The target is the alphaproteobacterial UPF0235 protein CAK95_08655: MNATGQRPWTVTPSGLVVTIRLTPKGGRDAVDGIATLSDGRVVLKMRVRAAPTDGEANAALMAFLAKTLDVARRAMTLAAGETARIKRIEIDGDGAALAARLEQLVR

The starting binder is an antibody Fv: VH: QVQLQESGAGLVKPSETLSLTCGVAGGSISNYYWSWIRQPPGKGLEWIGEIDGSGKTKYNPSLKSRVTISVDTSKSQFSLKLSSVTAADTAVYYCARLSGEDFPGLALLYWGQGTLVTVSS VL: DIQMTQSPSILSASVGDRVTITCRASQSIDGDVAWYQQKPGKAPTLVIYDADLLHSGVPSRFSGTESGTEFTLTISSLQPDDFATYYCQQSYGYPETFGQGTKLEIK

The site is mostly loops and is rich in basic residues. Target Lys25 lies among VH Tyr33, VH Leu98 and VH Leu106 and forms salt bridges with VH Glu50 and VL Glu96. VL aspartates engage target Arg21, Lys45 and Arg85, while the CDR-H3 backbone hydrogen-bonds to target Arg28, Lys45 and Arg47.

Numbering is sequential along each chain, and residues without a VH or VL label belong to the target. All structures and binding effects here are inferred by computation, not observed. Each design is compared with the template, the best sequence so far.

The first design, VH Pro104Met in CDR-H3, is predicted to be harmless. Like proline, methionine rests against target Asp32 and hydrogen-bonds to Lys45 through its backbone, so the ring appears dispensable. With no clear gain, the template stays as it is.

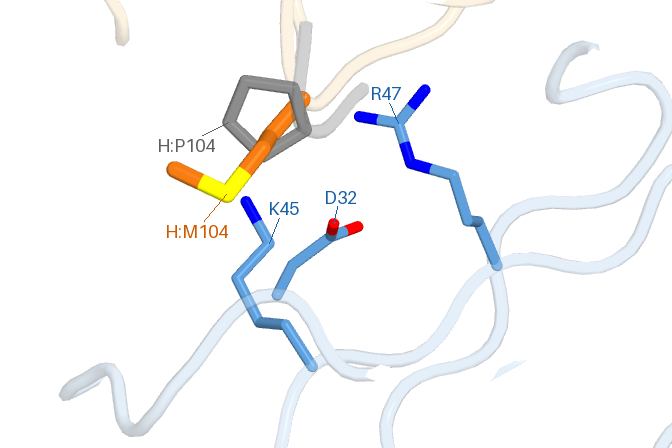
VH Pro104Met beside target Asp32, Lys45 and Arg47, with the old side chain gray, the new one orange and target residues blue. Throughout, dashed lines are the polar contacts of just the one model drawn; the text goes by what most predictions agree on, which may be fewer bonds.

VL Asp30Leu in CDR-L1 is predicted to be severely damaging. The aspartate lies against Ala84 and Arg85, bonds to the Arg85 backbone, and reaches Arg21 through its own backbone. The variant cannot be placed reliably on the target. Leucine's side chain offers neither a hydrogen bond nor a negative charge, which probably makes it a poor partner for this arginine-rich patch.

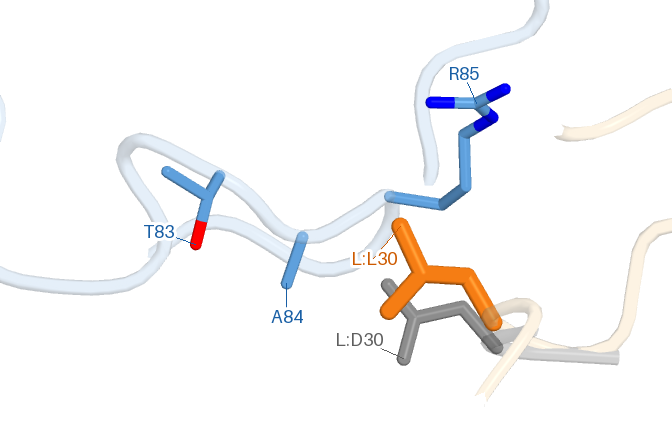
VL Asp30Leu laid onto the template's pose, near target Thr83, Ala84 and Arg85.

For VH Gly105His/VL Tyr94Trp, the predicted effect is negative. Tryptophan gives up the tyrosine's hydrogen bond to Lys25 and finds no stable partner, while histidine only grazes Thr23 and Lys45. CDR-H3 also loses backbone bonds to Arg47 and its packing against target Asp32, despite new contacts elsewhere. The loop may be shifting to accommodate histidine, but either replacement could be responsible.

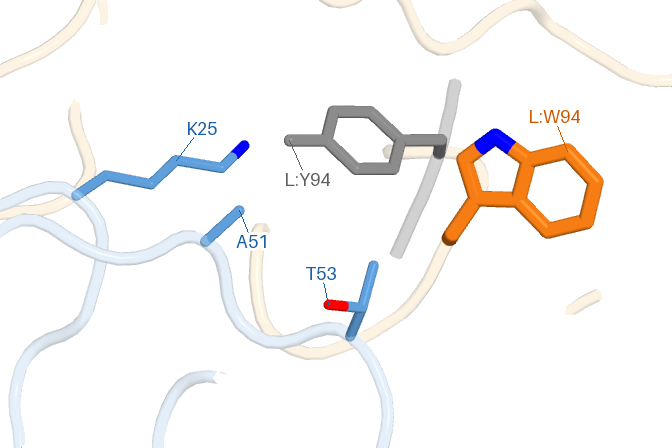
VL Tyr94Trp with target Lys25, Ala51 and Thr53.

VH Tyr33His/VL Asp50Asn scores far below the template. The tyrosine lies against Lys25 and Ala51 and bonds to the Ala51 backbone, and the aspartate forms salt bridges with Arg21 and Lys45. No dependable model of the new complex emerges. A shorter aromatic side chain, a missing charge or both could account for the loss.

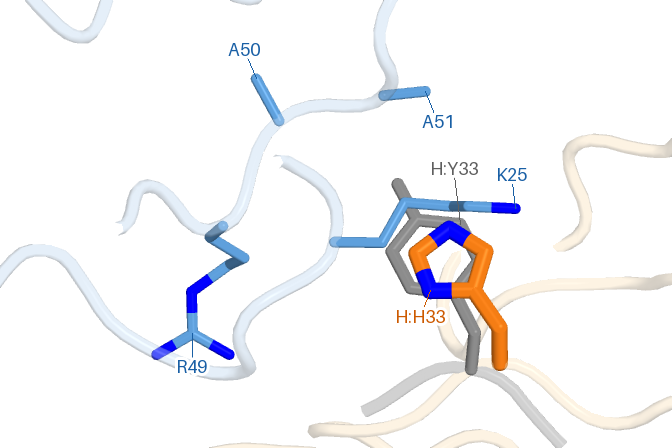
VH Tyr33His with target Lys25, Arg49, Ala50 and Ala51.

VH Leu98Asp/VH Leu106Ser is predicted to be tolerated, without improving on the template. Both leucines press against Lys25, and VH Leu106 also covers Pro24, whereas the polar replacements only brush this loop. Backbone bonds to Arg47 are lost too. New packing by VH Lys58 on Thr53, and by VL Tyr94 on Pro52 and Thr53, may compensate.

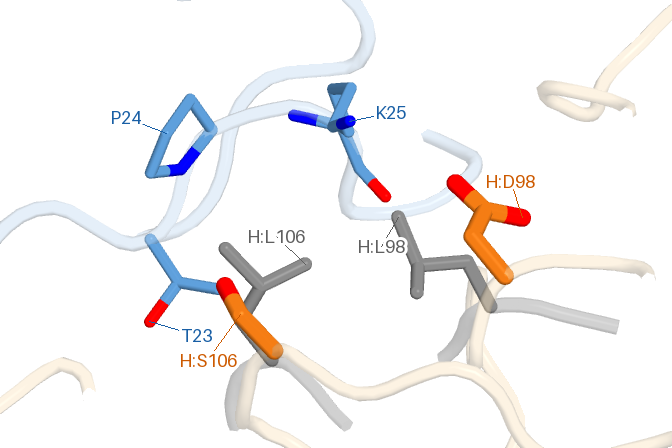
VH Leu98Asp/VH Leu106Ser along target Thr23, Pro24 and Lys25.

VL Leu53Ile in CDR-L2 scores about level with the template and is not kept. Either isomer makes only glancing contact with Lys45, as suits a peripheral position. Some VH contacts slip and VL Tyr94 gains one with Thr53, with little net effect.

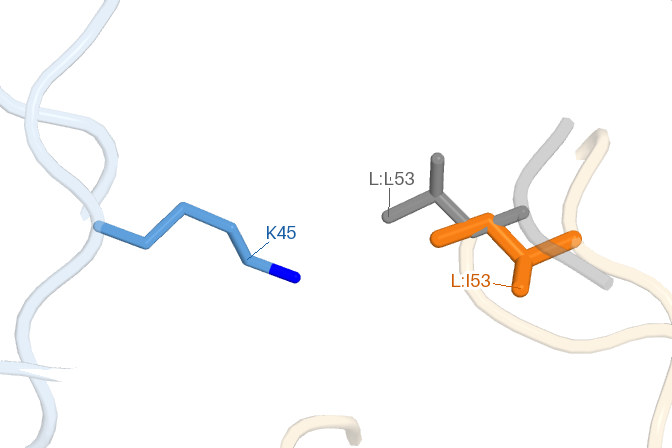
VL Leu53Ile beside target Lys45.

The predicted effect of VL Tyr94Asp in CDR-L3 is neutral, and the template is unchanged. An acid might be expected to pair with Lys25, yet the aspartate makes no lasting contact. Lys25 loses both the tyrosine's hydrogen bond and its salt bridge with VL Glu96, while VH Lys58 gains a hydrogen bond to Thr53. The contacts do not readily explain why this costs so little.

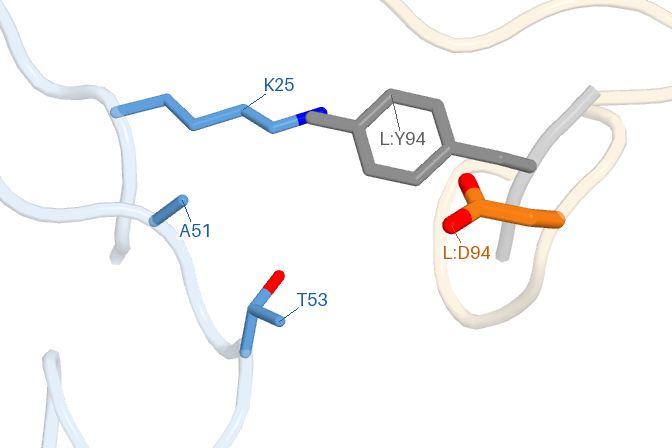
VL Tyr94Asp with target Lys25, Ala51 and Thr53.

VL Leu53Trp/VL Tyr94Trp is predicted to be very harmful. Large indole rings replace a leucine at the fringe of Lys45 and a tyrosine bonded to Lys25, and the binding geometry becomes uncertain. Since the preceding design tolerates losing that bond, added bulk at one or both positions is the likelier cause.

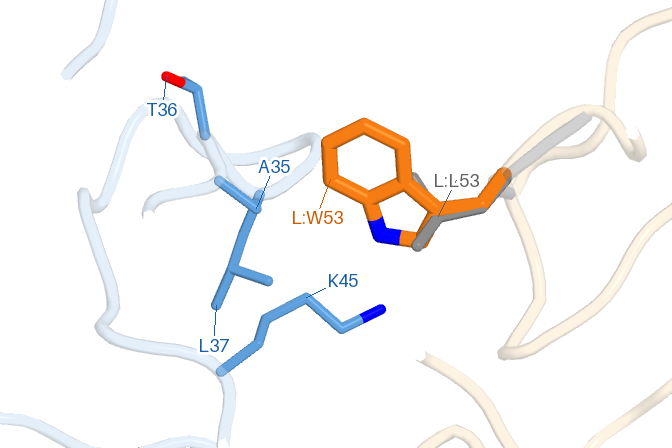
VL Leu53Trp laid onto the template's pose, near target Ala35, Thr36, Leu37 and Lys45.

With VH Pro104Phe/VH Gly105His, the predicted effect is strongly negative. In the template, proline meets target Asp32 and Lys45 and glycine skims Thr23; the variant has no trustworthy placement. Methionine has already stood in for the proline, so suspicion falls on the rigid bulk of phenylalanine or the loss of glycine's compactness and backbone freedom.

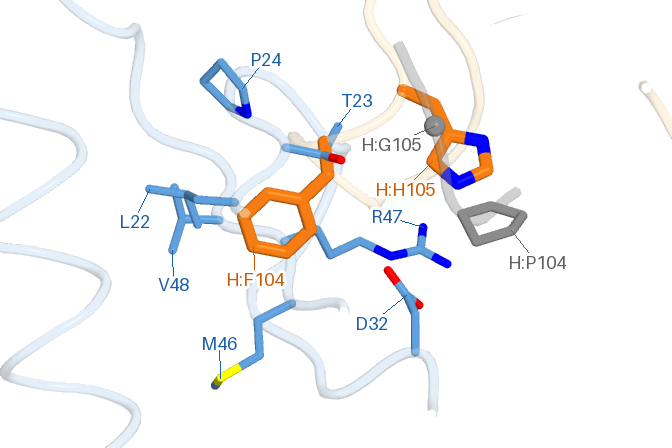
VH Pro104Phe/VH Gly105His laid onto the template's pose, near target Thr23, Pro24, Asp32 and Arg47.

VH Leu106His/VL Asp32Ser scores below the template. Histidine keeps the leucine's packing against Lys25 but not Pro24. Serine, short and uncharged, scarcely reaches Arg21 and Arg85, both of which form salt bridges with the aspartate. The lost charge pairing is a plausible cause, though it is not tested alone.

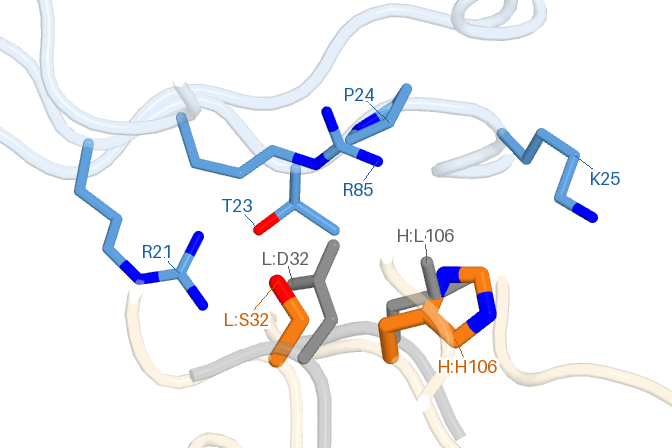
VH Leu106His/VL Asp32Ser with target Arg21, Thr23, Pro24, Lys25 and Arg85.

VH Asn31Asp/VH Ser54Asp is predicted to be advantageous and becomes the template. Direct contacts explain little. In CDR-H1, asparagine lightly touches Gly27 and Arg49, and aspartate only Gly27; in CDR-H2, neither serine nor aspartate holds a contact. Elsewhere, VL Tyr94 settles against Thr53. Extra negative charge may complement the basic surface at a distance, but the credit cannot be divided between the replacements.

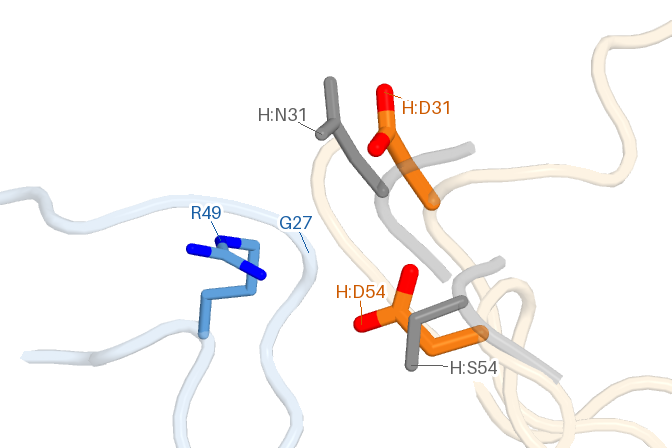
VH Asn31Asp/VH Ser54Asp with target Gly27 and Arg49.

On this background, VH Leu98Asn is predicted to be helpful and is carried forward. Where leucine simply lies against Lys25, asparagine hydrogen-bonds to its backbone, apparently outweighing a lost backbone bond between VH Phe103 and Arg47. An amide can donate as well as accept hydrogen bonds, which may be why the earlier aspartate, in a different context, makes no such link.

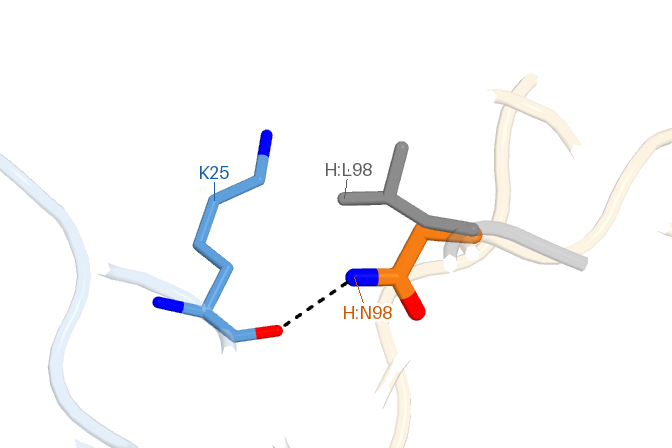
VH Leu98Asn beside target Lys25.

The double reversion VH Asp54Ser/VH Asn98Leu scores below the new template. Leucine trades the bond to the Lys25 backbone for packing, and VH Tyr33 loses a bond to the Arg49 backbone. This agrees with the preceding result, but leaves open the separate worth of VH Asp54, which like serine has no consistent target partner.

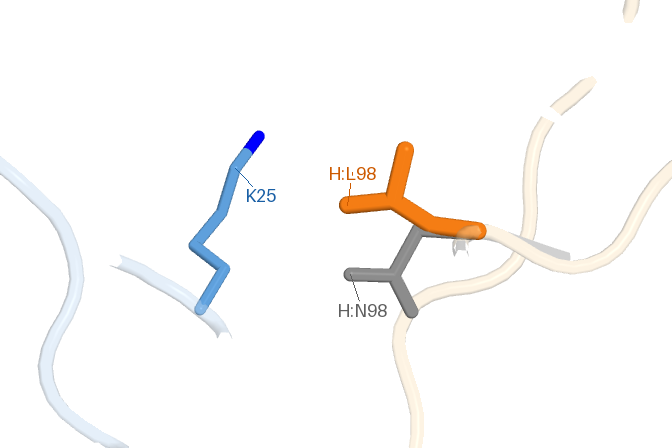
VH Asn98Leu beside target Lys25.

VH Gly100Ala/VH Gly105Gln is predicted to be highly damaging. VH Gly100 passes close to Lys25, Gly26, Gly27 and Arg47, a proximity that alanine loses, and glutamine adds nothing to the faint contact with Thr23. VH Glu101 loses its backbone bond to Gly26 and its packing against Gly27, and VH Pro104 no longer rests on target Asp32. One or both glycines probably let CDR-H3 take the shape that positions these neighbors.

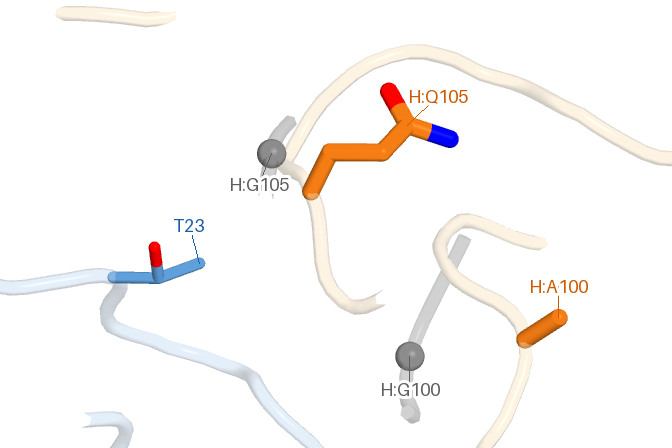
VH Gly100Ala/VH Gly105Gln near target Thr23, with the template laid onto the new pose.

For VH Lys56His/VH Pro104Glu, the predicted effect is negative. Histidine forfeits the lysine's salt bridge with target Glu56. Glutamate retains packing against target Asp32 and makes a backbone bond to Lys45, but brings two carboxylates together. Either change could be costly, and both suggest that local charge matters even on a largely basic surface.

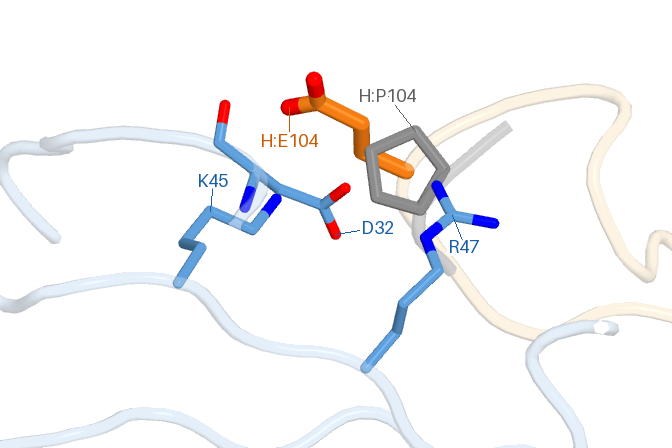
VH Pro104Glu with target Asp32, Lys45 and Arg47.

VH Leu106Pro scores far below the template. Leucine spans Thr23, Pro24 and Lys25, whereas proline only skirts the first two. VH Asn98 loses its bond to Lys25, VH Pro104 loses its packing, and the template's salt bridge to Arg49 passes from VH Asp31 to VH Asp54. Because serine is tolerated here in an earlier pair, proline's constraint on the backbone is a likelier explanation than lost packing alone.

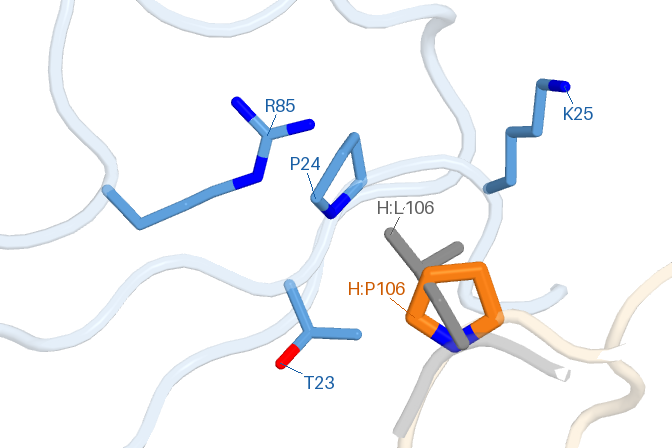
VH Leu106Pro with target Thr23, Pro24, Lys25 and Arg85.

The best design overall is VH Asn31Asp/VH Ser54Asp/VH Leu98Asn, which scores far above the start and has a moderately confident predicted interface: VH: QVQLQESGAGLVKPSETLSLTCGVAGGSISDYYWSWIRQPPGKGLEWIGEIDGDGKTKYNPSLKSRVTISVDTSKSQFSLKLSSVTAADTAVYYCARNSGEDFPGLALLYWGQGTLVTVSS VL: DIQMTQSPSILSASVGDRVTITCRASQSIDGDVAWYQQKPGKAPTLVIYDADLLHSGVPSRFSGTESGTEFTLTISSLQPDDFATYYCQQSYGYPETFGQGTKLEIK

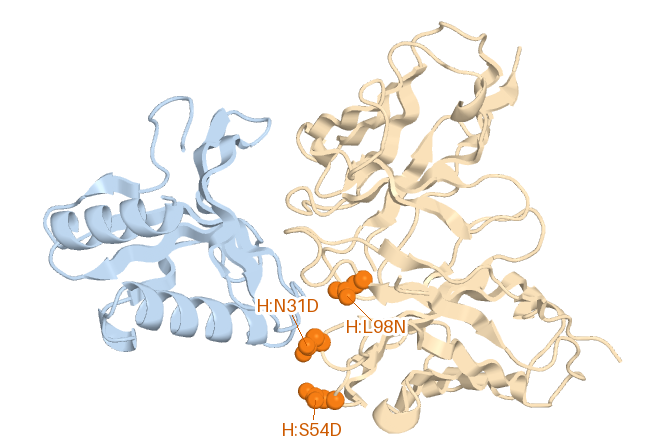
The final complex, with the target pale blue, the binder pale orange and side chains that differ from the start as orange spheres.

The predictions favor a binder that meets this target's basic side chains with acids and its loop backbones with hydrogen bonds. Around Lys25, that means the amide of VH Asn98, the only gain traced to a single replacement, together with the carboxylates of VH Glu50 and VL Glu96 and packing from VH Tyr33 and VH Leu106. The Arg21 and Arg85 patch is held by VL Asp30, VL Asp32, VL Asp50 and the aromatic VL Tyr92. VH Glu101 pairs with Arg28, VH Asp31 with Arg49, and the basic VH Lys56 with target Glu56.

The predictions allow some latitude at VL positions 53 and 94 and VH position 104, but disfavor leucine at VL position 30 and proline at VH position 106. On the weaker evidence of paired replacements, they also argue against neutralizing VL Asp32 or VL Asp50, introducing tryptophan at VL position 53 or 94, placing an acid beside target Asp32, and adding side chains at VH Gly100 or VH Gly105.